User: The target is a bacterial DUF1905 domain-containing protein.

Target sequence: MSQIGVNFKPGDKVIWWKRIPGGDYVYPVAAVVIALTAKRIKIQGDDDGEIVIRFVPPESLQKRESI

Starting nanobody, numbered sequentially along the chain: EVQLQASGGGLVQAGGSLRLSCAASGRTSNIIMIAWFRQAPGKEREFVTAIPWLRPITSYTDSVKGRFTISRDNAKNTVYLEMNSLKPEDTAVYYCATLLLRDLELFRPSNPPYYWGQGTQVTVSS

Folding the sequences together gives this model.
């Protein structure tokens, strides 16, 4: 079992794989982890040029390791 | 850098099948998503399907759902597009494209900063 999302920390650079309503669209958002909660992760992302704050499931995130 | 090579196009009768390949080489760890687009004569390039490099989620435009299947072979750094039940309307040059990690922050859905491979022609006769 590999659960990359289990070890998120504030400051982590991530890809948020955003779900588009009604579509099978794959939509990556560059984001940074702000805080952890019991079930969700607070992120700040740049969504189509707009800075957004969202609480997302860990499974929707992928770490962007350095380099 | 990353290089993409699309192949597998050809001439096929309506109702037939083709399998396109998009082989990636070079710094493939920089790839975060591979997408297929197609462009018919006189039309704008349109999205067909996409697959993130490291996740199982896929996406298809409505006109190909149930007929086309995208898949990935990590051992060969290759993405495949299996096209079944082909129609004359599927005739186009098919392109594979990638979104690179370094360009993620420039991503906009209306104008994604894709890096493009050469196209492969698919012709479906009636």
């Amino acid at each position: 079992m590999s659960q990359i999302g289990v070890n998120f920390k504030p400051g982590d650079k991530v890809i948020w794989w955003k779900r588009i309503p009604g579509g099978d669209y794959v939509y990556p958002v560059a984001a940074v982890v702000i805080a952890l909660t019991a079930k969700r992760i607070k992120i700040q992302g740049d969504d189509d040029g707009e800075i957004v704050i969202r609480f997302v499931p860990p499974e929707s995130l992928q770490k962007r390791e350095s380099i | 850098e990353v290089q993409l090579q699309a192949s597998g196009g050809g001439l096929v009768q309506a109702g037939g099948s083709l399998r396109l390949s998009c082989a990636a080489s070079g710094r493939t760890s920089n790839i975060i998503m591979i997408a297929w687009f197609r462009q018919a004569p006189g039309k704008e390039r349109e999205f067909v399907t996409a697959i993130p490099w490291l996740r199982p989620i896929t996406s298809y435009t409505d006109s190909v759902k149930g007929r086309f299947t995208i898949s990935r072979d990590n051992a060969k750094n290759t993405v495949y597009l299996e096209m079944n039940s082909l129609k004359p309307e599927d005739t186009a040059v098919y392109y594979c494209a990638t979104l690179l990690l370094r360009d993620l922050e420039l991503f906009r859905p209306s104008n994604p900063p894709y890096y493009w491979g050469q196209g492969t022609q698919v012709t479906v006769s009636s």

Expert: All structures and binding outcomes here are computed predictions, with no affinity measurements behind them.

User: What does L54I/L99F/F107Y do to the starting nanobody?

Expert: Predicted binding is weaker, so the baseline stays. Originally, L54 in CDR2 grazes target Q62, while in CDR3 L99 meets target P28 and F107 lies against target Y27 and P28. The variant has no reliable docked arrangement. Extra bulk near P28 may fit poorly, but no single swap can be blamed.

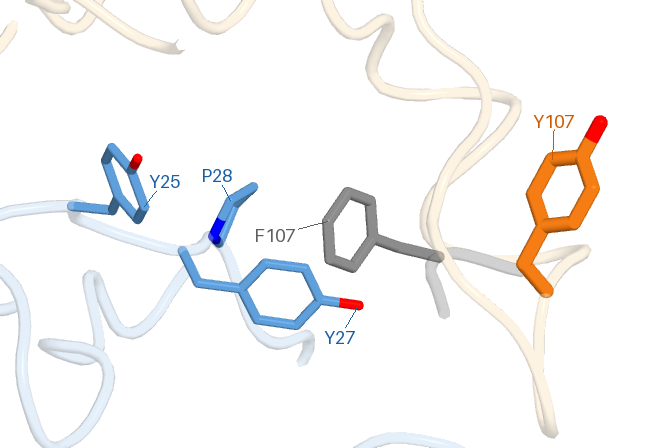
F107Y beside target Y25, Y27 and P28, with the old side chain gray, the new one orange and target residues blue. These views use one predicted model apiece and draw its polar contacts as dashes; a bond that most other predictions lack is treated as absent in the text.

User: How about R55H/L104Y?

Expert: This design ranks worse and is dropped. In the baseline, R55 in CDR2 touches target W17 and hydrogen-bonds to the target's E59 backbone. L104 in CDR3 nestles among target I15, P28, A30 and R64. The variant's placement is uncertain, so the explanation is tentative: histidine may lack arginine's reach, and tyrosine may crowd the leucine's site.

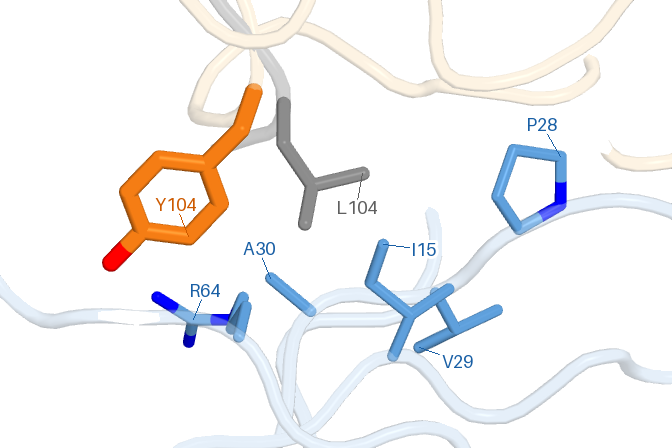
L104Y with target I15, P28, V29, A30 and R64.

User: And E105D/P109L, both in CDR3?

Expert: Predicted binding is essentially unchanged. The shorter D105 gives up the salt bridge to target R64. L109 keeps proline's contacts with target Y27 and D48 and adds a backbone hydrogen bond to D48, while binder M33 and P52 lose touch with target V26. Gains and losses may cancel, and neither swap is kept.

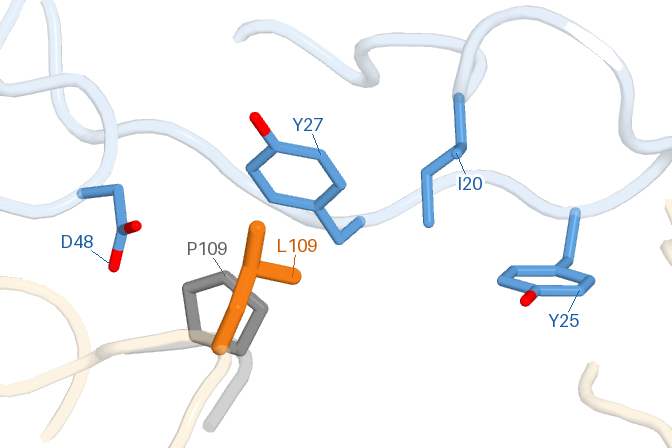
P109L near target I20, Y25, Y27 and D48.

User: What happens with M33L in CDR1?

Expert: It ranks about level with the baseline and is not carried forward. Methionine touches target W17 and V26, whereas the shorter, branched leucine reaches only W17. Binder I32 picks up W17, and binder L99 loses target P28. Either hydrophobic side chain seems adequate here.

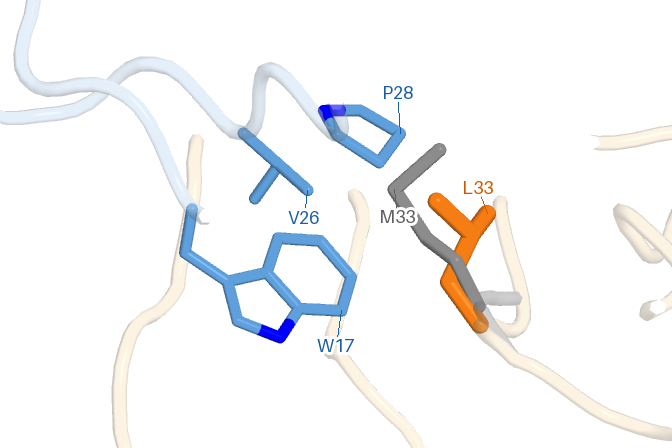
M33L with target W17, V26 and P28.

User: What about P52A in CDR2?

Expert: P52A is predicted to stabilize the complex and becomes the baseline. Alanine keeps proline's contact with target W17 but loses V26. Its neighbors rearrange: binder I57 takes R55's place against W17, R55 hydrogen-bonds to the target's L61 backbone, and framework F47 meets target Y25. Removing the rigid ring may let the loop settle more comfortably.

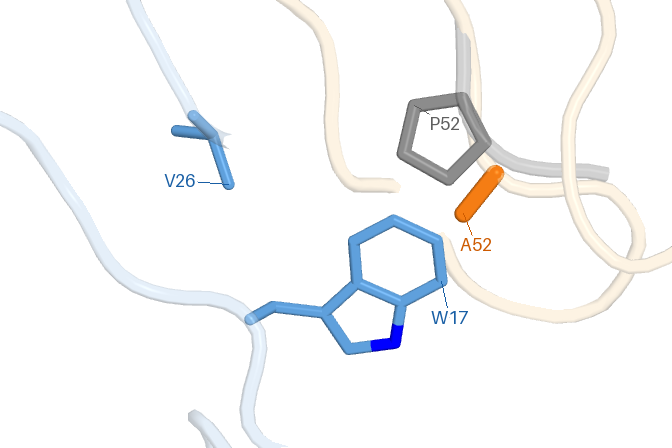
P52A beside target W17 and V26.

User: How does I32V/R108N fare?

Expert: It is predicted to bind more weakly, so the baseline holds. In CDR1, V32 keeps target I15 and adds W17 and P28. In CDR3, R108 has a salt bridge to target D46 and rests against D48, but the short, neutral asparagine only brushes D48. The lost charge pair is a plausible cause, though the swaps are not separated.

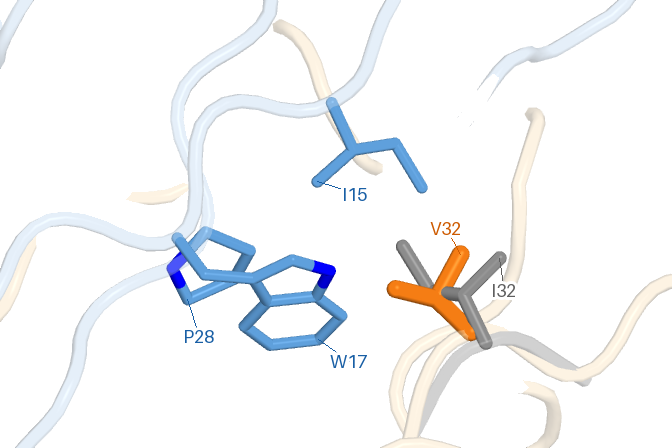
I32V with target I15, W17 and P28.

User: What does L101Y do in CDR3?

Expert: The ranking hardly moves. Tyrosine retains leucine's contact with target R64, reaches I15 and uses its polar character to hydrogen-bond to Q62. The contacts don't explain why these additions bring no predicted gain. Leucine stays.

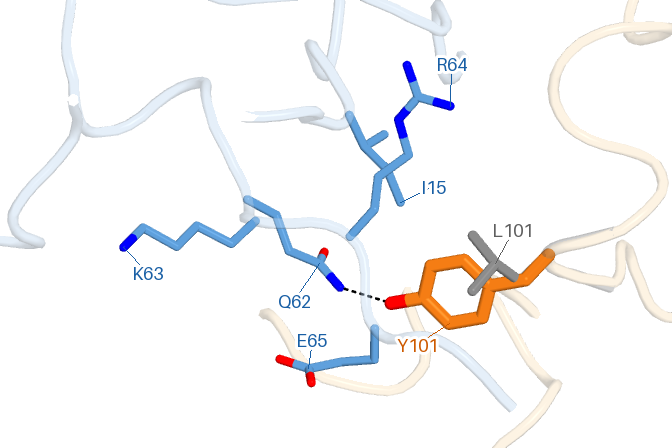
L101Y among target I15, Q62, K63, R64 and E65.

User: And L99P/F107L/R108L?

Expert: Predicted binding is far weaker, and the design is set aside. These CDR3 swaps remove the aromatic ring lying on target Y27 and P28 and the positive charge paired with target D46. They also put a backbone-constraining proline where leucine meets P28. No dependable binding geometry emerges, and any of them could be responsible.

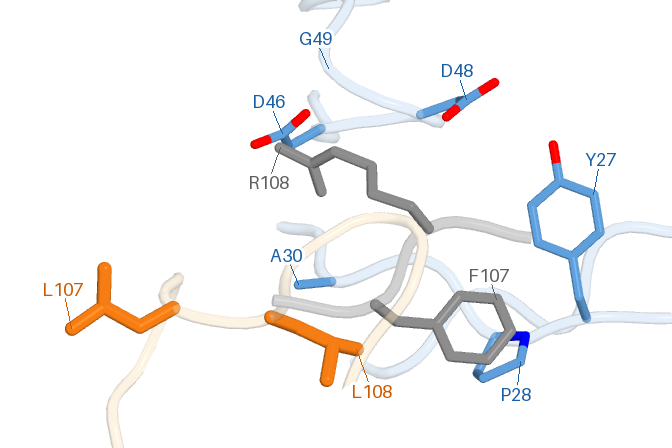
R108L and F107L laid onto the earlier design's pose, with target Y27, P28, A30, D46, D48 and G49.

User: What comes of I32L/L54Q?

Expert: This design ties with the baseline, so neither swap is adopted. Leucine at binder position 32 trades target I15 for W17 and P28, apparently one hydrophobic contact patch for another. Q54, like the leucine it replaces, only skims target Q62, which may be why its polarity matters little.

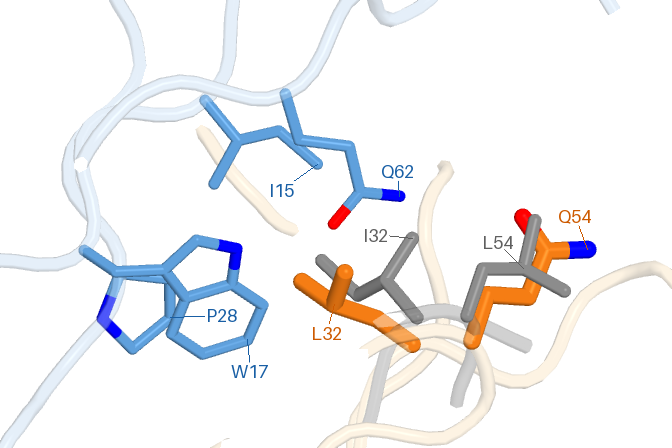
I32L and L54Q with target I15, W17, P28 and Q62.

User: How about M33L/S59W?

Expert: It is predicted to bind more tightly, and both swaps enter the baseline. S59 in CDR2 touches target Y25 and hydrogen-bonds to the backbone of target D24 and V26. Tryptophan keeps the V26 bond and spreads its large ring over target W17, Y25 and V26, a surface well suited to an aromatic partner. L33 contacts target W17 and P28 just as methionine does. Since M33L alone was neutral on an earlier baseline, S59W is the likelier contributor.

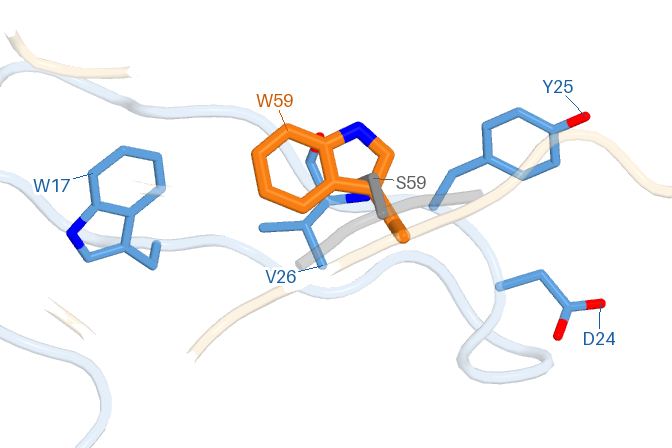
S59W with target W17, D24, Y25 and V26.

User: What does R108K do?

Expert: It is predicted to destabilize the complex, so arginine stays. Lysine keeps the positive charge but loses the salt bridge to target D46 and makes only glancing contact with D48. This single swap suggests that charge is not enough: the acidic loop seems to need arginine's reach and its broad hydrogen-bonding tip.

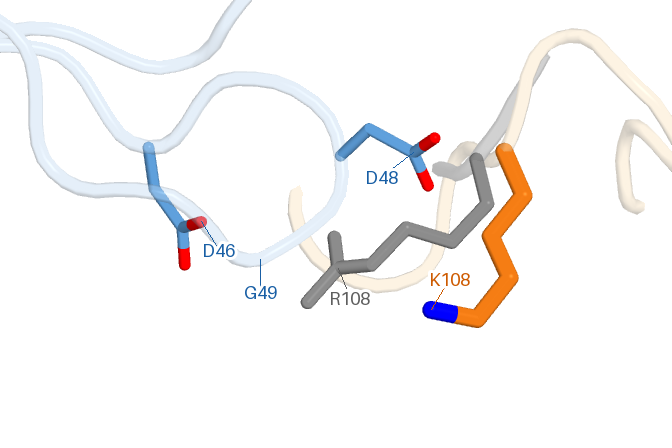
R108K near target D46, D48 and G49.

User: And I32L/L54R?

Expert: There is no clear change in predicted binding, and the baseline remains. L32 adds target P28 to isoleucine's contacts with I15 and W17, while R54 stays at the fringe of target Q62. In the binder framework, Y60 gains a backbone hydrogen bond to target D24 as K65 loses its salt bridge there, perhaps an even exchange.

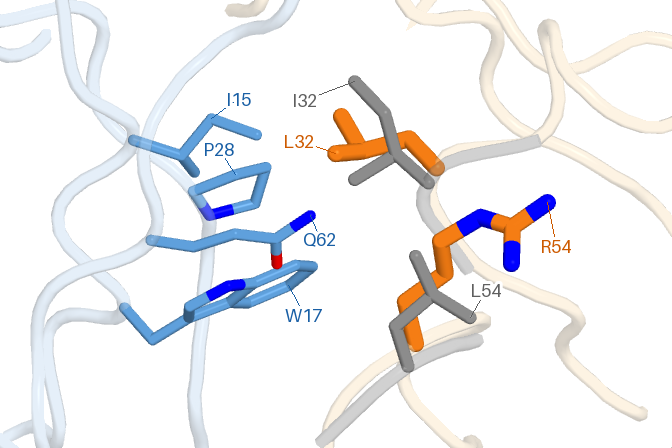
I32L and L54R with target I15, W17, P28 and Q62.

User: What about I32L/L99V/E105K?

Expert: This design ranks better and becomes the baseline with all three swaps. L32 moves from target I15 and W17 to W17 and P28. V99 loses leucine's faint touch on P28, and binder Y60 gains the backbone bond to target D24. K105 gives up the salt bridge to target R64 and leans on A30, despite having a like charge nearby. The contacts don't readily explain the gain, and no swap is isolated, but that salt bridge appears dispensable.

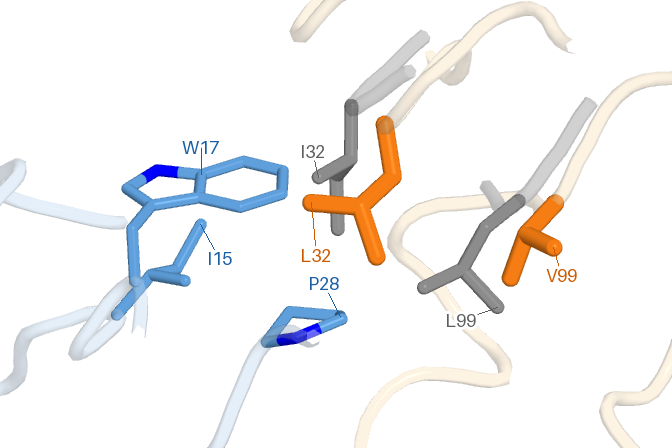
I32L and L99V with target I15, W17 and P28.

User: How does A52P/L54Q/R102S compare?

Expert: It ranks much the same and is not kept. The restored proline touches target W17 as alanine does, Q54 still only grazes target Q62, and CDR3 position 102 has no lasting target contact with either residue. Alanine's earlier advantage may therefore depend on its surroundings, or be masked by the other swaps.

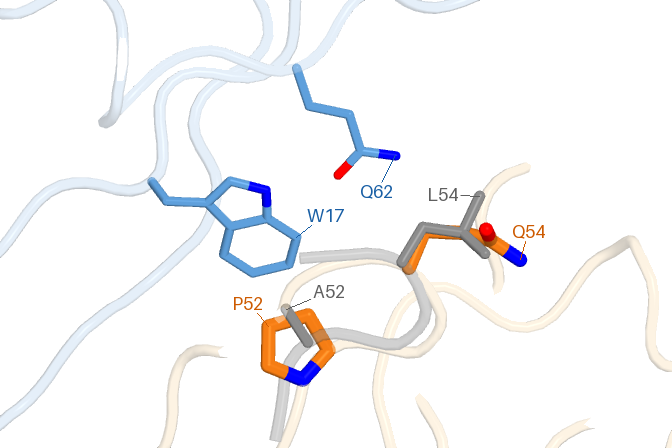
A52P and L54Q beside target W17 and Q62.

User: And L54R/R55G?

Expert: The design is predicted to bind far more weakly and is discarded. R54 remains marginal, but glycine loses R55's hydrogen bond to the target's E59 backbone and its contact with target Q62. It may also loosen CDR2. Because L54R was tolerated alongside I32L, R55G is the likelier cause, and an arginine next door does not compensate.

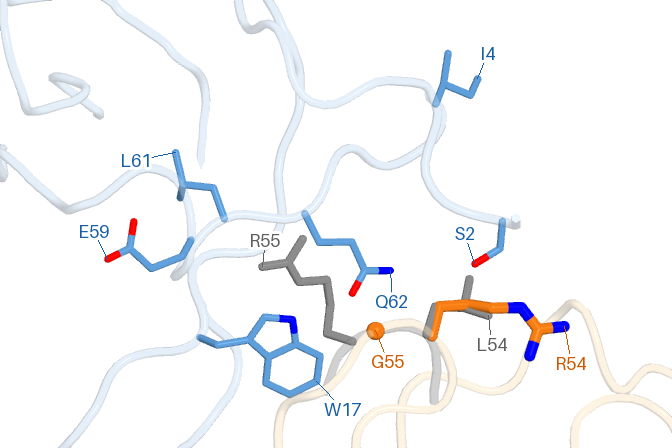
R55G and L54R with target S2, I4, W17, E59, L61 and Q62.

User: What happens with L101I/L104K/K105R?

Expert: It ranks far worse, leaving the baseline in place. Beforehand, binder L101 lightly touches target I15, L104 sits on target I15, P28 and A30, and K105 lies on A30 near target R64. The variant cannot be placed on the target with any certainty. Putting a charged lysine into leucine's hydrophobic site is a plausible cause, though the other swaps may contribute.

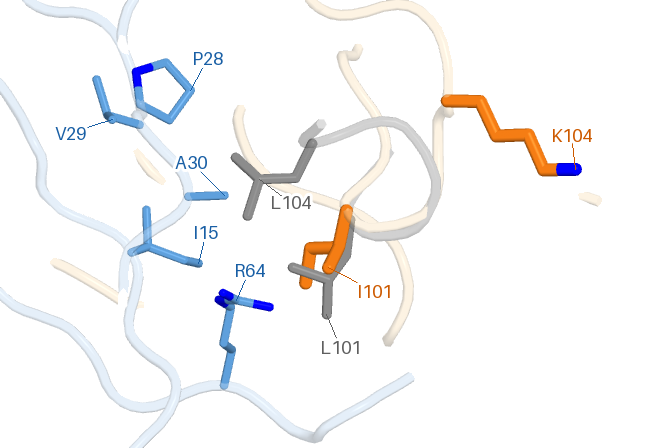
L104K and L101I laid onto the earlier design's pose, with target I15, P28, V29, A30 and R64.

User: Which design is best overall?

Expert: The one carrying I32L/M33L/P52A/S59W/L99V/E105K. Its predicted binding is much stronger than the starting nanobody's, and its modelled interface is well defined.

Final sequence: EVQLQASGGGLVQAGGSLRLSCAASGRTSNILLIAWFRQAPGKEREFVTAIAWLRPITWYTDSVKGRFTISRDNAKNTVYLEMNSLKPEDTAVYYCATVLLRDLKLFRPSNPPYYWGQGTQVTVSS

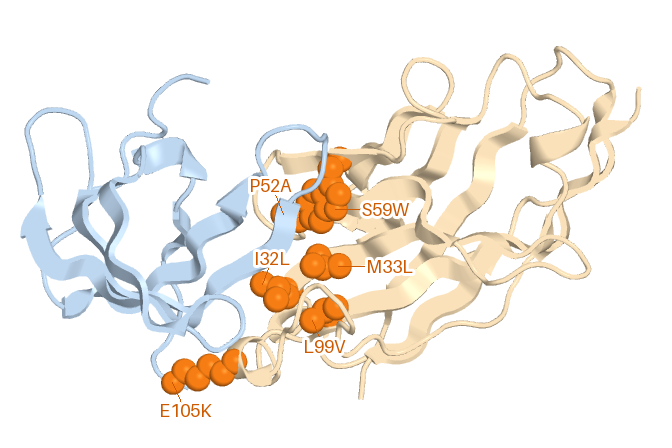
The final complex, with the target pale blue, the binder pale orange and side chains that differ from the start as orange spheres.

User: So what does this target want from a binder?

Expert: The predictions favor hydrophobic coverage of the target's exposed strands. Binder L32 and L33 cover target W17 and P28, A52 and I57 adjoin W17, and a large aromatic at 59 spans W17, Y25 and V26. In CDR3, they favor keeping leucine at 104 against target I15, P28 and A30, and phenylalanine at 107 against Y27 and P28.

Around that core, they favor arginine at binder 55, bonded to the target's E59 backbone, and arginine at 108, facing the acidic D46 and D48 and paired with D48 in the final model. Framework Y60 and K65 add polar contacts to target D24. Binder positions 54 and 102 look permissive, and 105 need not be acidic.

The changes to avoid are replacing either key arginine, even with lysine at 108, and probably adding bulk or charge at 104 or altering 107. Only R108K shows its predicted cost in isolation, so the other cautions are inferences from combined swaps.